Side-chain replacements in a minibinder against ribosome hibernation promoting factor

The target is ribosome hibernation promoting factor from Xanthomonadales, or possibly one domain of it. The modelled binding site spans the ends of two helices, the neighbouring loops and part of a β-sheet.

Target sequence: MQIQISGQHIQVTPALRERVEQQIGRFERLFDNITGLDVVLSVDKAEHKAGGTLHCSGTRLHAEGHARLQDGTISDRMYAAIDEMVTKLADQLKKHKEKLKDHHNAEGREARAAVE

Starting sequence of the 74-residue binder: PSEAERAELRRLATEALRRVAARLEERERRGEGDFGEIWRALAQAGMDLDNAEDDPEAIRRILEFARRMLRLLQ

This is the structural model for those sequences.
């Protein structure tokens, strides 16, 4: 899996990169065909934002995480944004997997109904 | 420096960064300017503090940055 992390007018530290890489390990356990993740980190005043685009074969999933003042100190805000982004992407992956499973089940029910 | 001294230095830097953020928010509520560059520098300092782990020289530089910003924002 290819991971690209960039900052809009901020520098990405090794600790931030490590947090993203640790969190993305969750995706690899859920899906075998993840090809890449593009992450953009940014700040607008007190708001810290992490936007992620996850690439699967033939599918792209996008989510954003945001950190509010009450999520921690100023130093923890970007970590919280990253964690929220990853959680949202994981939820989308689970729904995508369930959608594929439901498509297979619907085809089976349609075949049975046609015989009845 | 000892573990206790490093912990205190990190505490001071964390608190100083928090105070800079609070002062920026107050000035913006008063309509006293566009602080976008300072907000980005503050965010970077917070991320650098997390990345510094137990490096006291890095933490001290961050503390000095925060104190300079507080003087600037008086």
């Amino acid at each position: 899996m290819q991971i690209q992390i960039s900052g809009q007018h901020i520098q990405v530290t090794p600790a931030l990169r490590e947090r993203v890489e640790q969190q993305i390990g969750r995706f690899e356990r859920l899906f075998d065909n993840i090809t890449g993740l593009d992450v953009v980190l940014s700040v607008d005043k007190a708001e810290h934002k992490a936007g992620g685009t996850l690439h699967c074969s033939g599918t792209r999933l996008h989510a954003e995480g945001h950190a509010r003042l009450q999520d921690g100190t100023i130093s923890d805000r970007m970590y919280a944004a990253i964690d929220e982004m990853v959680t949202k992407l994981a939820d989308q992956l689970k729904k995508h997997k369930e959608k594929l499973k439901d498509h297979h089940n619907a085809e089976g029910r349609e075949a049975r109904a046609a015989v009845e | 420096p000892s573990e206790a001294e490093r912990a205190e230095l990190r505490r001071l830097a964390t608190e100083a960064l928090r105070r800079v953020a609070a002062r920026l928010e107050e000035r913006e509520r008063r309509g006293e300017g566009d602080f976008g560059e300072i907000w980005r520098a503050l965010a970077q300092a917070g991320m650098d503090l997390d990345n510094a782990e137990d490096d006291p020289e890095a933490i001290r530089r961050i503390l000095e940055f925060a104190r300079r910003m507080l003087r600037l924002l008086q």

All structures and outcomes described here are computed, and none comes from a measurement. The binder initially rests mainly on its second helix, with W39 against target K45 and A46, and M47 against target I10, L16 and M78. Replacements are always in the binder, and each mutant is compared with the parent sequence, the best design up to that point.

Mutant 1 carries Q44N in helix 2, where the glutamine lies against target Q11 and hydrogen bonds to its backbone. Predicted binding is weaker. No reliable binding mode emerges, possibly because asparagine, one methylene shorter, cannot reach that backbone.

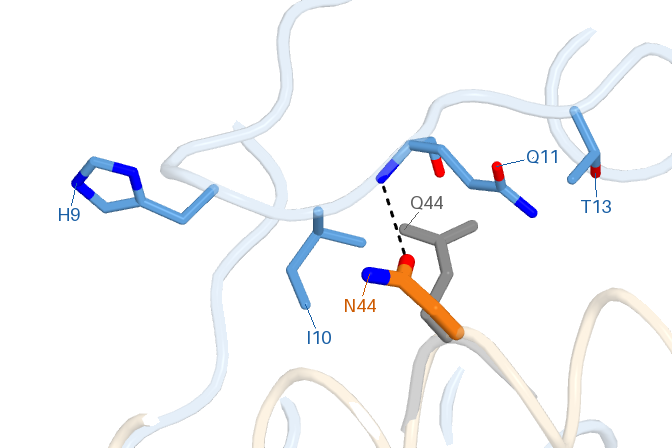
Q44N beside target H9, I10, Q11 and T13, with the old side chain in gray, the new one in orange and target residues in blue. In every panel, a dashed line is a polar contact in that particular model; the description keeps to bonds found in a majority of the models.

Mutant 2 combines R40Y and D48N in helix 2. R40 only grazes target H9 and I10, and D48 grazes target T13. The mutant ranks higher and becomes the parent sequence. Y40 packs against target H9 and V43, while N48 remains marginal. Either aromatic packing or removal of the acidic charge could be responsible.

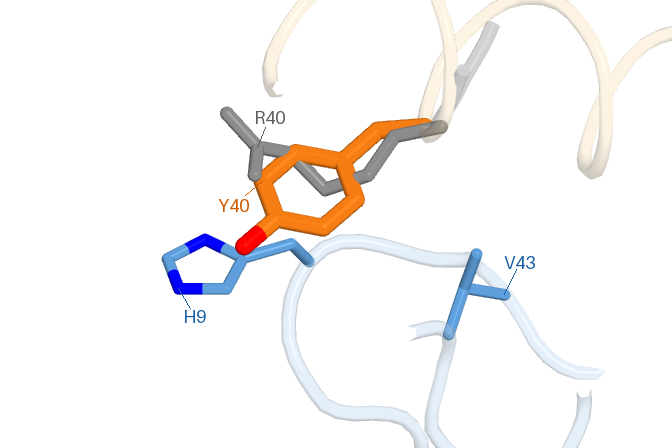
R40Y with target H9 and V43.

Mutant 3 makes the replacement Y40N, removing the ring that lies on target H9 and V43. Predicted affinity is lower. Asparagine only brushes these residues and target I10, suggesting that it is too short to cover the patch.

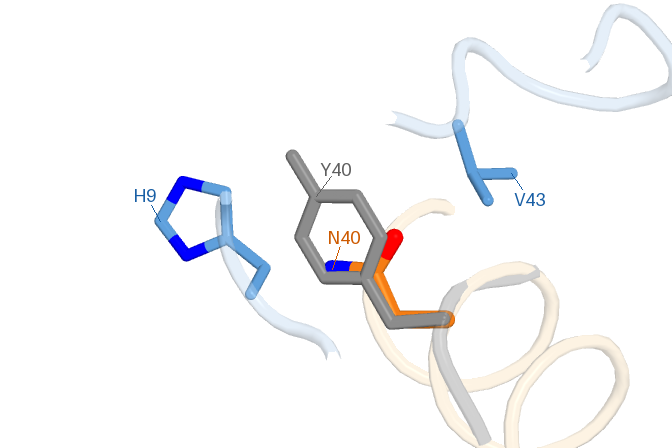
Y40N with target H9 and V43.

Mutant 4 introduces E25D and E28L in helix 1, where E25 lightly touches target A46 and E28 rests against target K45. It ranks lower. D25 has no persistent contact, and L28 still meets the lysine but cannot complement its charge. Either change could account for the loss.

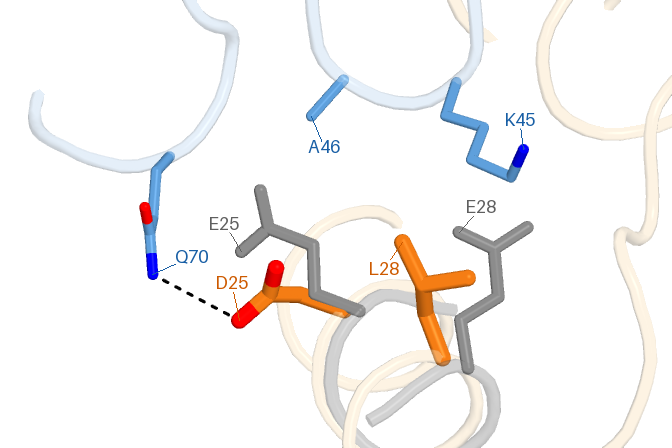
E28L and E25D with target K45, A46 and Q70.

Mutant 5 pairs Q44Y with D50H in helix 2. Q44 contacts target I10 and Q11 and makes its backbone hydrogen bond, while D50 sits near the like charge of target D76. Predicted binding is much weaker, and the binder cannot be placed with confidence. Any relief of repulsion is apparently outweighed, perhaps by loss of the glutamine's bond, although the two effects are not separated.

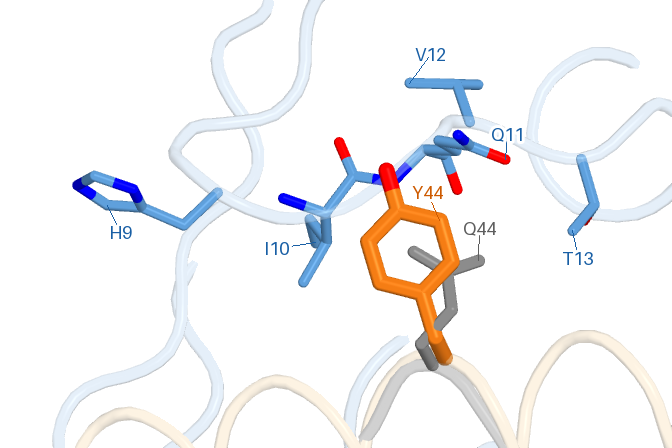
Q44Y, overlaid on the parent pose, with target H9, I10, Q11, V12 and T13.

Mutant 6 carries L42Y and N51D in helix 2. L42 lies against target I74, and N51 touches target T13 and hydrogen bonds to the backbone of target A15. Predicted affinity is lower. Y42 keeps the isoleucine contact and adds packing and a hydrogen bond with target R77, while D51 retains the asparagine's contacts and adds target P14. These contacts do not explain the decline.

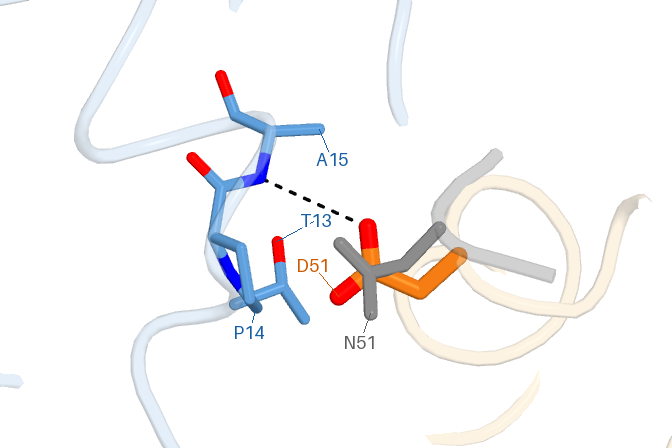
N51D, one replacement of the pair, with target T13, P14 and A15.

In mutant 7, E28S shortens the side chain that rests on target K45. The mutant ranks lower. Serine makes no lasting contact, so the glutamate's reach, its charge or both probably matter.

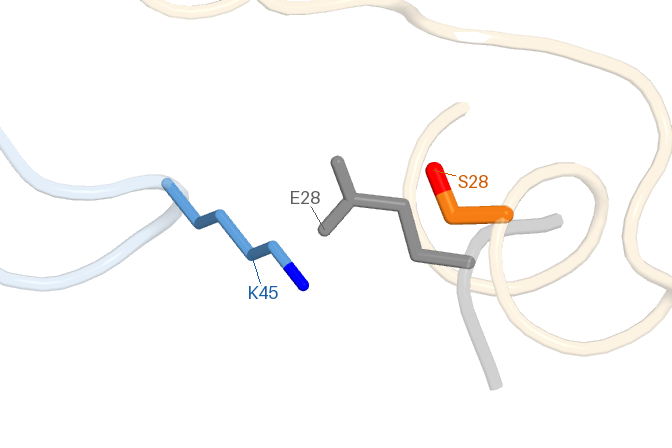
E28S with target K45.

Mutant 8 carries N51D alone, at the residue that meets target T13 and the target A15 backbone. Predicted binding is essentially unchanged, and the parent sequence is retained. Aspartate, similar in shape, preserves both interactions. This points to L42Y as the likely liability in mutant 6.

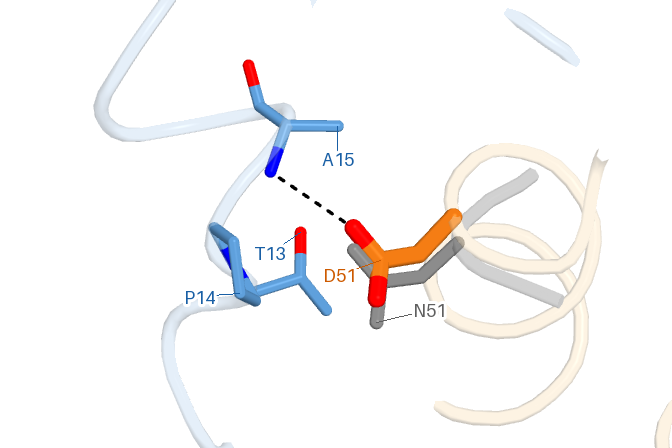
N51D with target T13, P14 and A15.

Mutant 9 combines E28M, at the contact with target K45, and Y40F, at the contact with target H9 and V43. Predicted affinity is far lower, with no dependable model of the complex. A carboxylate and a hydroxyl are lost together. The result fits the earlier losses on replacing E28, but a cost from phenylalanine cannot be excluded.

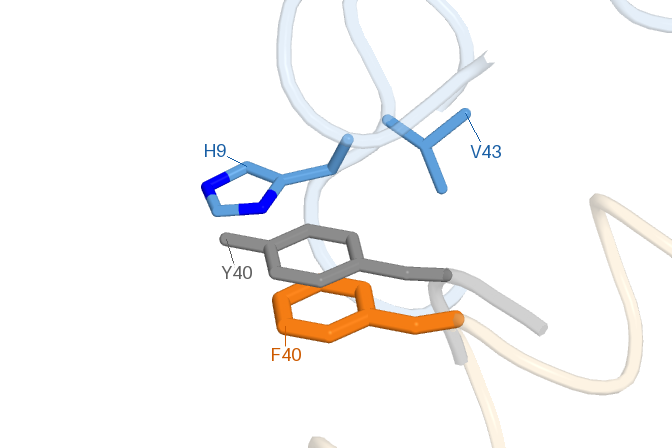
Y40F with target H9 and V43.

Mutant 10 introduces L42E, placing an acid where leucine touches target I74. Predicted binding is stronger, and the replacement is carried forward. E42 forms a salt bridge with target R77, and binder A43 gains contact with target H48. Charge pairing seems to suit this position better than the packing offered by leucine or tyrosine.

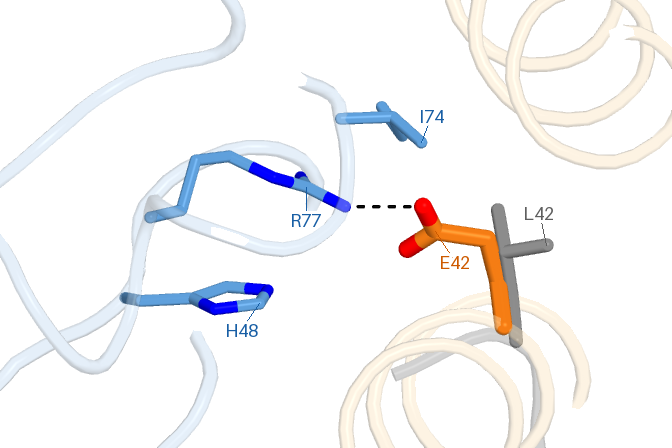
L42E with target H48, I74 and R77.

Mutant 11 carries A21D in helix 1, where alanine contacts target L69. It ranks higher and becomes the parent sequence. D21 lies against target I74 and takes over the salt bridge to target R77 from E42. Binder E25 also pairs with target R68, A43 loses target H48, and N51 shifts its packing from target A15 to P14. Better charge complementarity along helix 1 is a plausible cause.

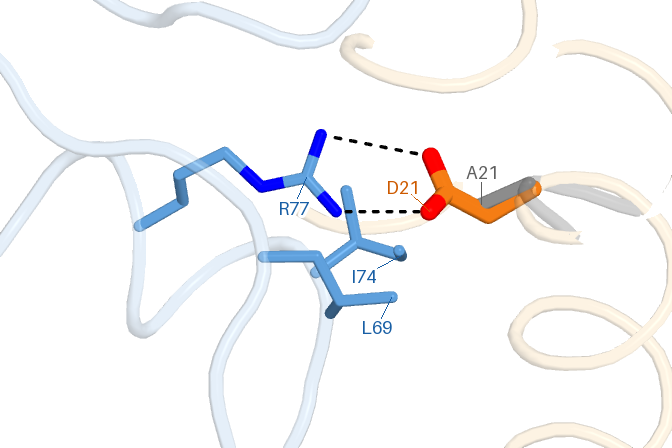
A21D with target L69, I74 and R77.

Mutant 12 combines E25R and Q44I, altering the residues that pair with target R68 and bond to the target Q11 backbone. Predicted binding is much weaker, and the binder's placement is uncertain. R25 may repel the target arginine, and the isoleucine side chain cannot hydrogen bond, so both could contribute.

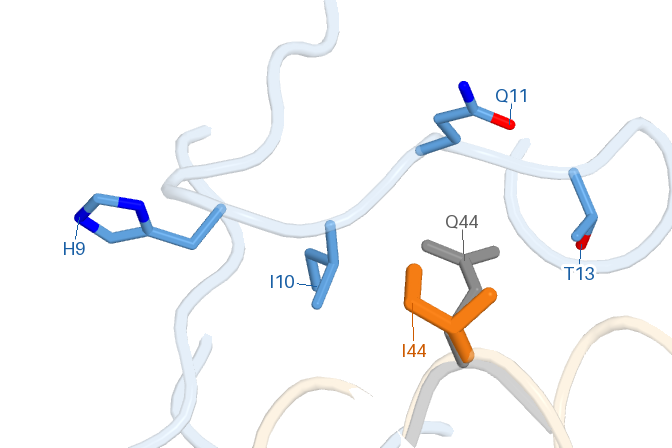
Q44I, overlaid on the parent pose, with target H9, I10, Q11 and T13.

In mutant 13, E42D shortens a glutamate that now only skims target I74 and R77. Predicted affinity is lower, even though D42 forms a salt bridge with that arginine. The contacts offer no clear reason, and an added ion pair is evidently no guarantee of improvement.

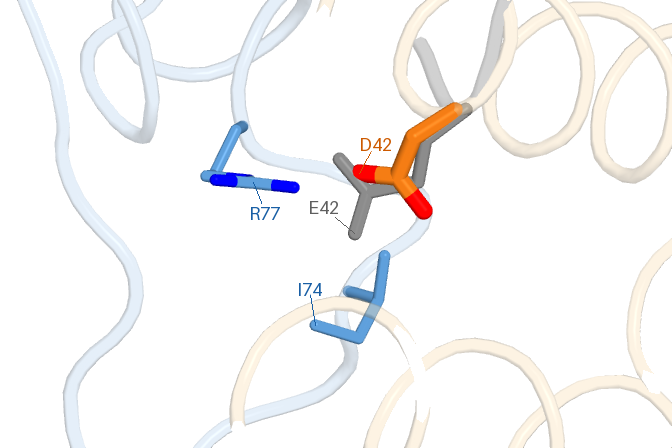
E42D with target I74 and R77.

Mutant 14 carries A43S and N51Y in helix 2. A43 sits against target V43, while N51 contacts target T13 and P14 and bonds to the target A15 backbone. The mutant ranks far lower. S43 keeps its packing and adds a hydrogen bond to target H48, but Y51 retains only the proline contact, and binder D21 loses its contact with target I74. The missing backbone bond is a likely cause, although a hydroxyl beside the valine may also be costly.

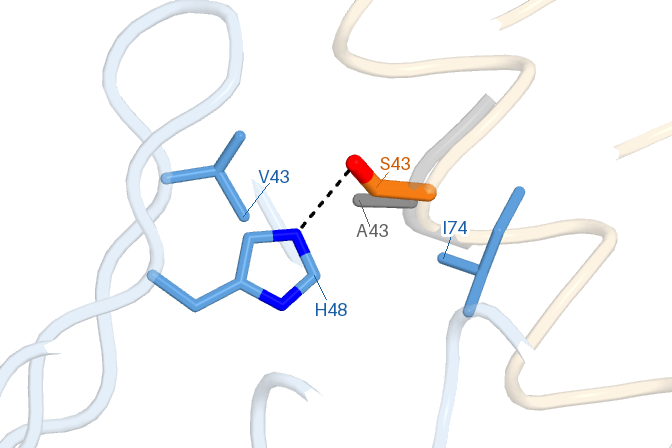
A43S with target V43, H48 and I74.

Mutant 15, Y40R, restores the starting arginine in place of the ring on target H9 and V43. It ranks about the same and is not carried forward. R40 lies against target I10 and binder R18 bonds to the backbone of target Q70, while E25 loses its bridge to target R68 and D50 its packing on target S75. Either long side chain appears adequate, which hints that D48N contributes to the gain in mutant 2, though the background has since changed.

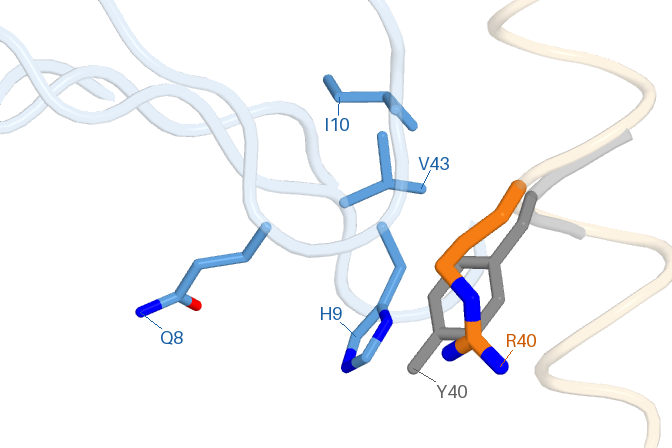
Y40R with target Q8, H9, I10 and V43.

Mutant 16 combines the same Y40R, at target H9 and V43, with M47L in helix 2, where methionine contacts target I10, L16 and M78. Predicted affinity is higher, and both replacements are kept. R40 meets target H9, and L47 meets target L16 and S75. Binder E42 gains contact with target I74, while D50 and N51 trade some packing for hydrogen bonds to target S75 and T13, respectively. Since Y40R alone is neutral, M47L probably supplies the gain, perhaps because the shorter, branched side chain lets the helix seat better.

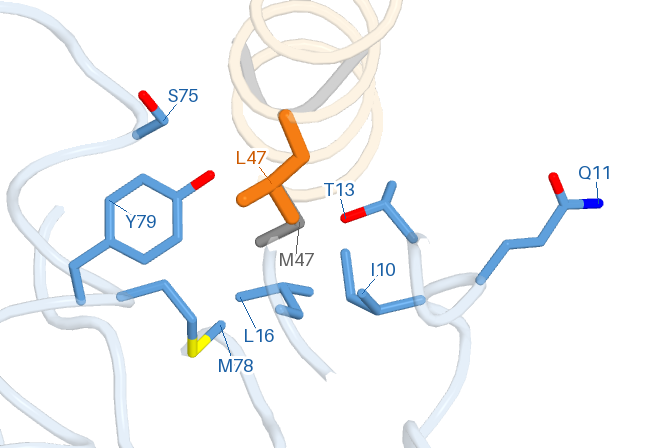
M47L with target I10, Q11, T13, L16, S75, M78 and Y79.

Mutant 16 is the best design overall. It ranks far higher than the start, has a confidently predicted interface, and differs from the starting sequence by A21D, L42E, M47L and D48N.

Final sequence: PSEAERAELRRLATEALRRVDARLEERERRGEGDFGEIWRAEAQAGLNLDNAEDDPEAIRRILEFARRMLRLLQ

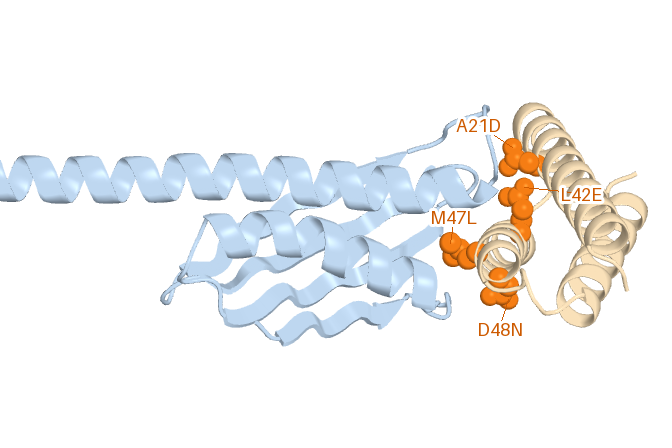
The final complex, with the target in pale blue, the binder in pale orange and side chains that differ from the start as orange spheres.

The predictions favor a binder whose second helix presents a nonpolar centre: W39 against target K45 and A46, a small A43 against target V43, and L47 against target L16. Around it they favor hydrogen-bonding side chains, with Q44 reaching the target Q11 backbone, D50 meeting target S75 and Y79, and asparagine or aspartate at position 51 meeting the target A15 backbone. Position 40 accepts tyrosine or arginine. Acids suit the target's basic residues, with D21 and E42 near target R77 and E28 at target K45.

The predictions argue against shortening the side chains at binder positions 28, 40, 42 and 44. On the less direct evidence of paired replacements, they also disfavor tyrosine at 42, 44 or 51, nonpolar residues at 28 or 44, and a positive charge at 25.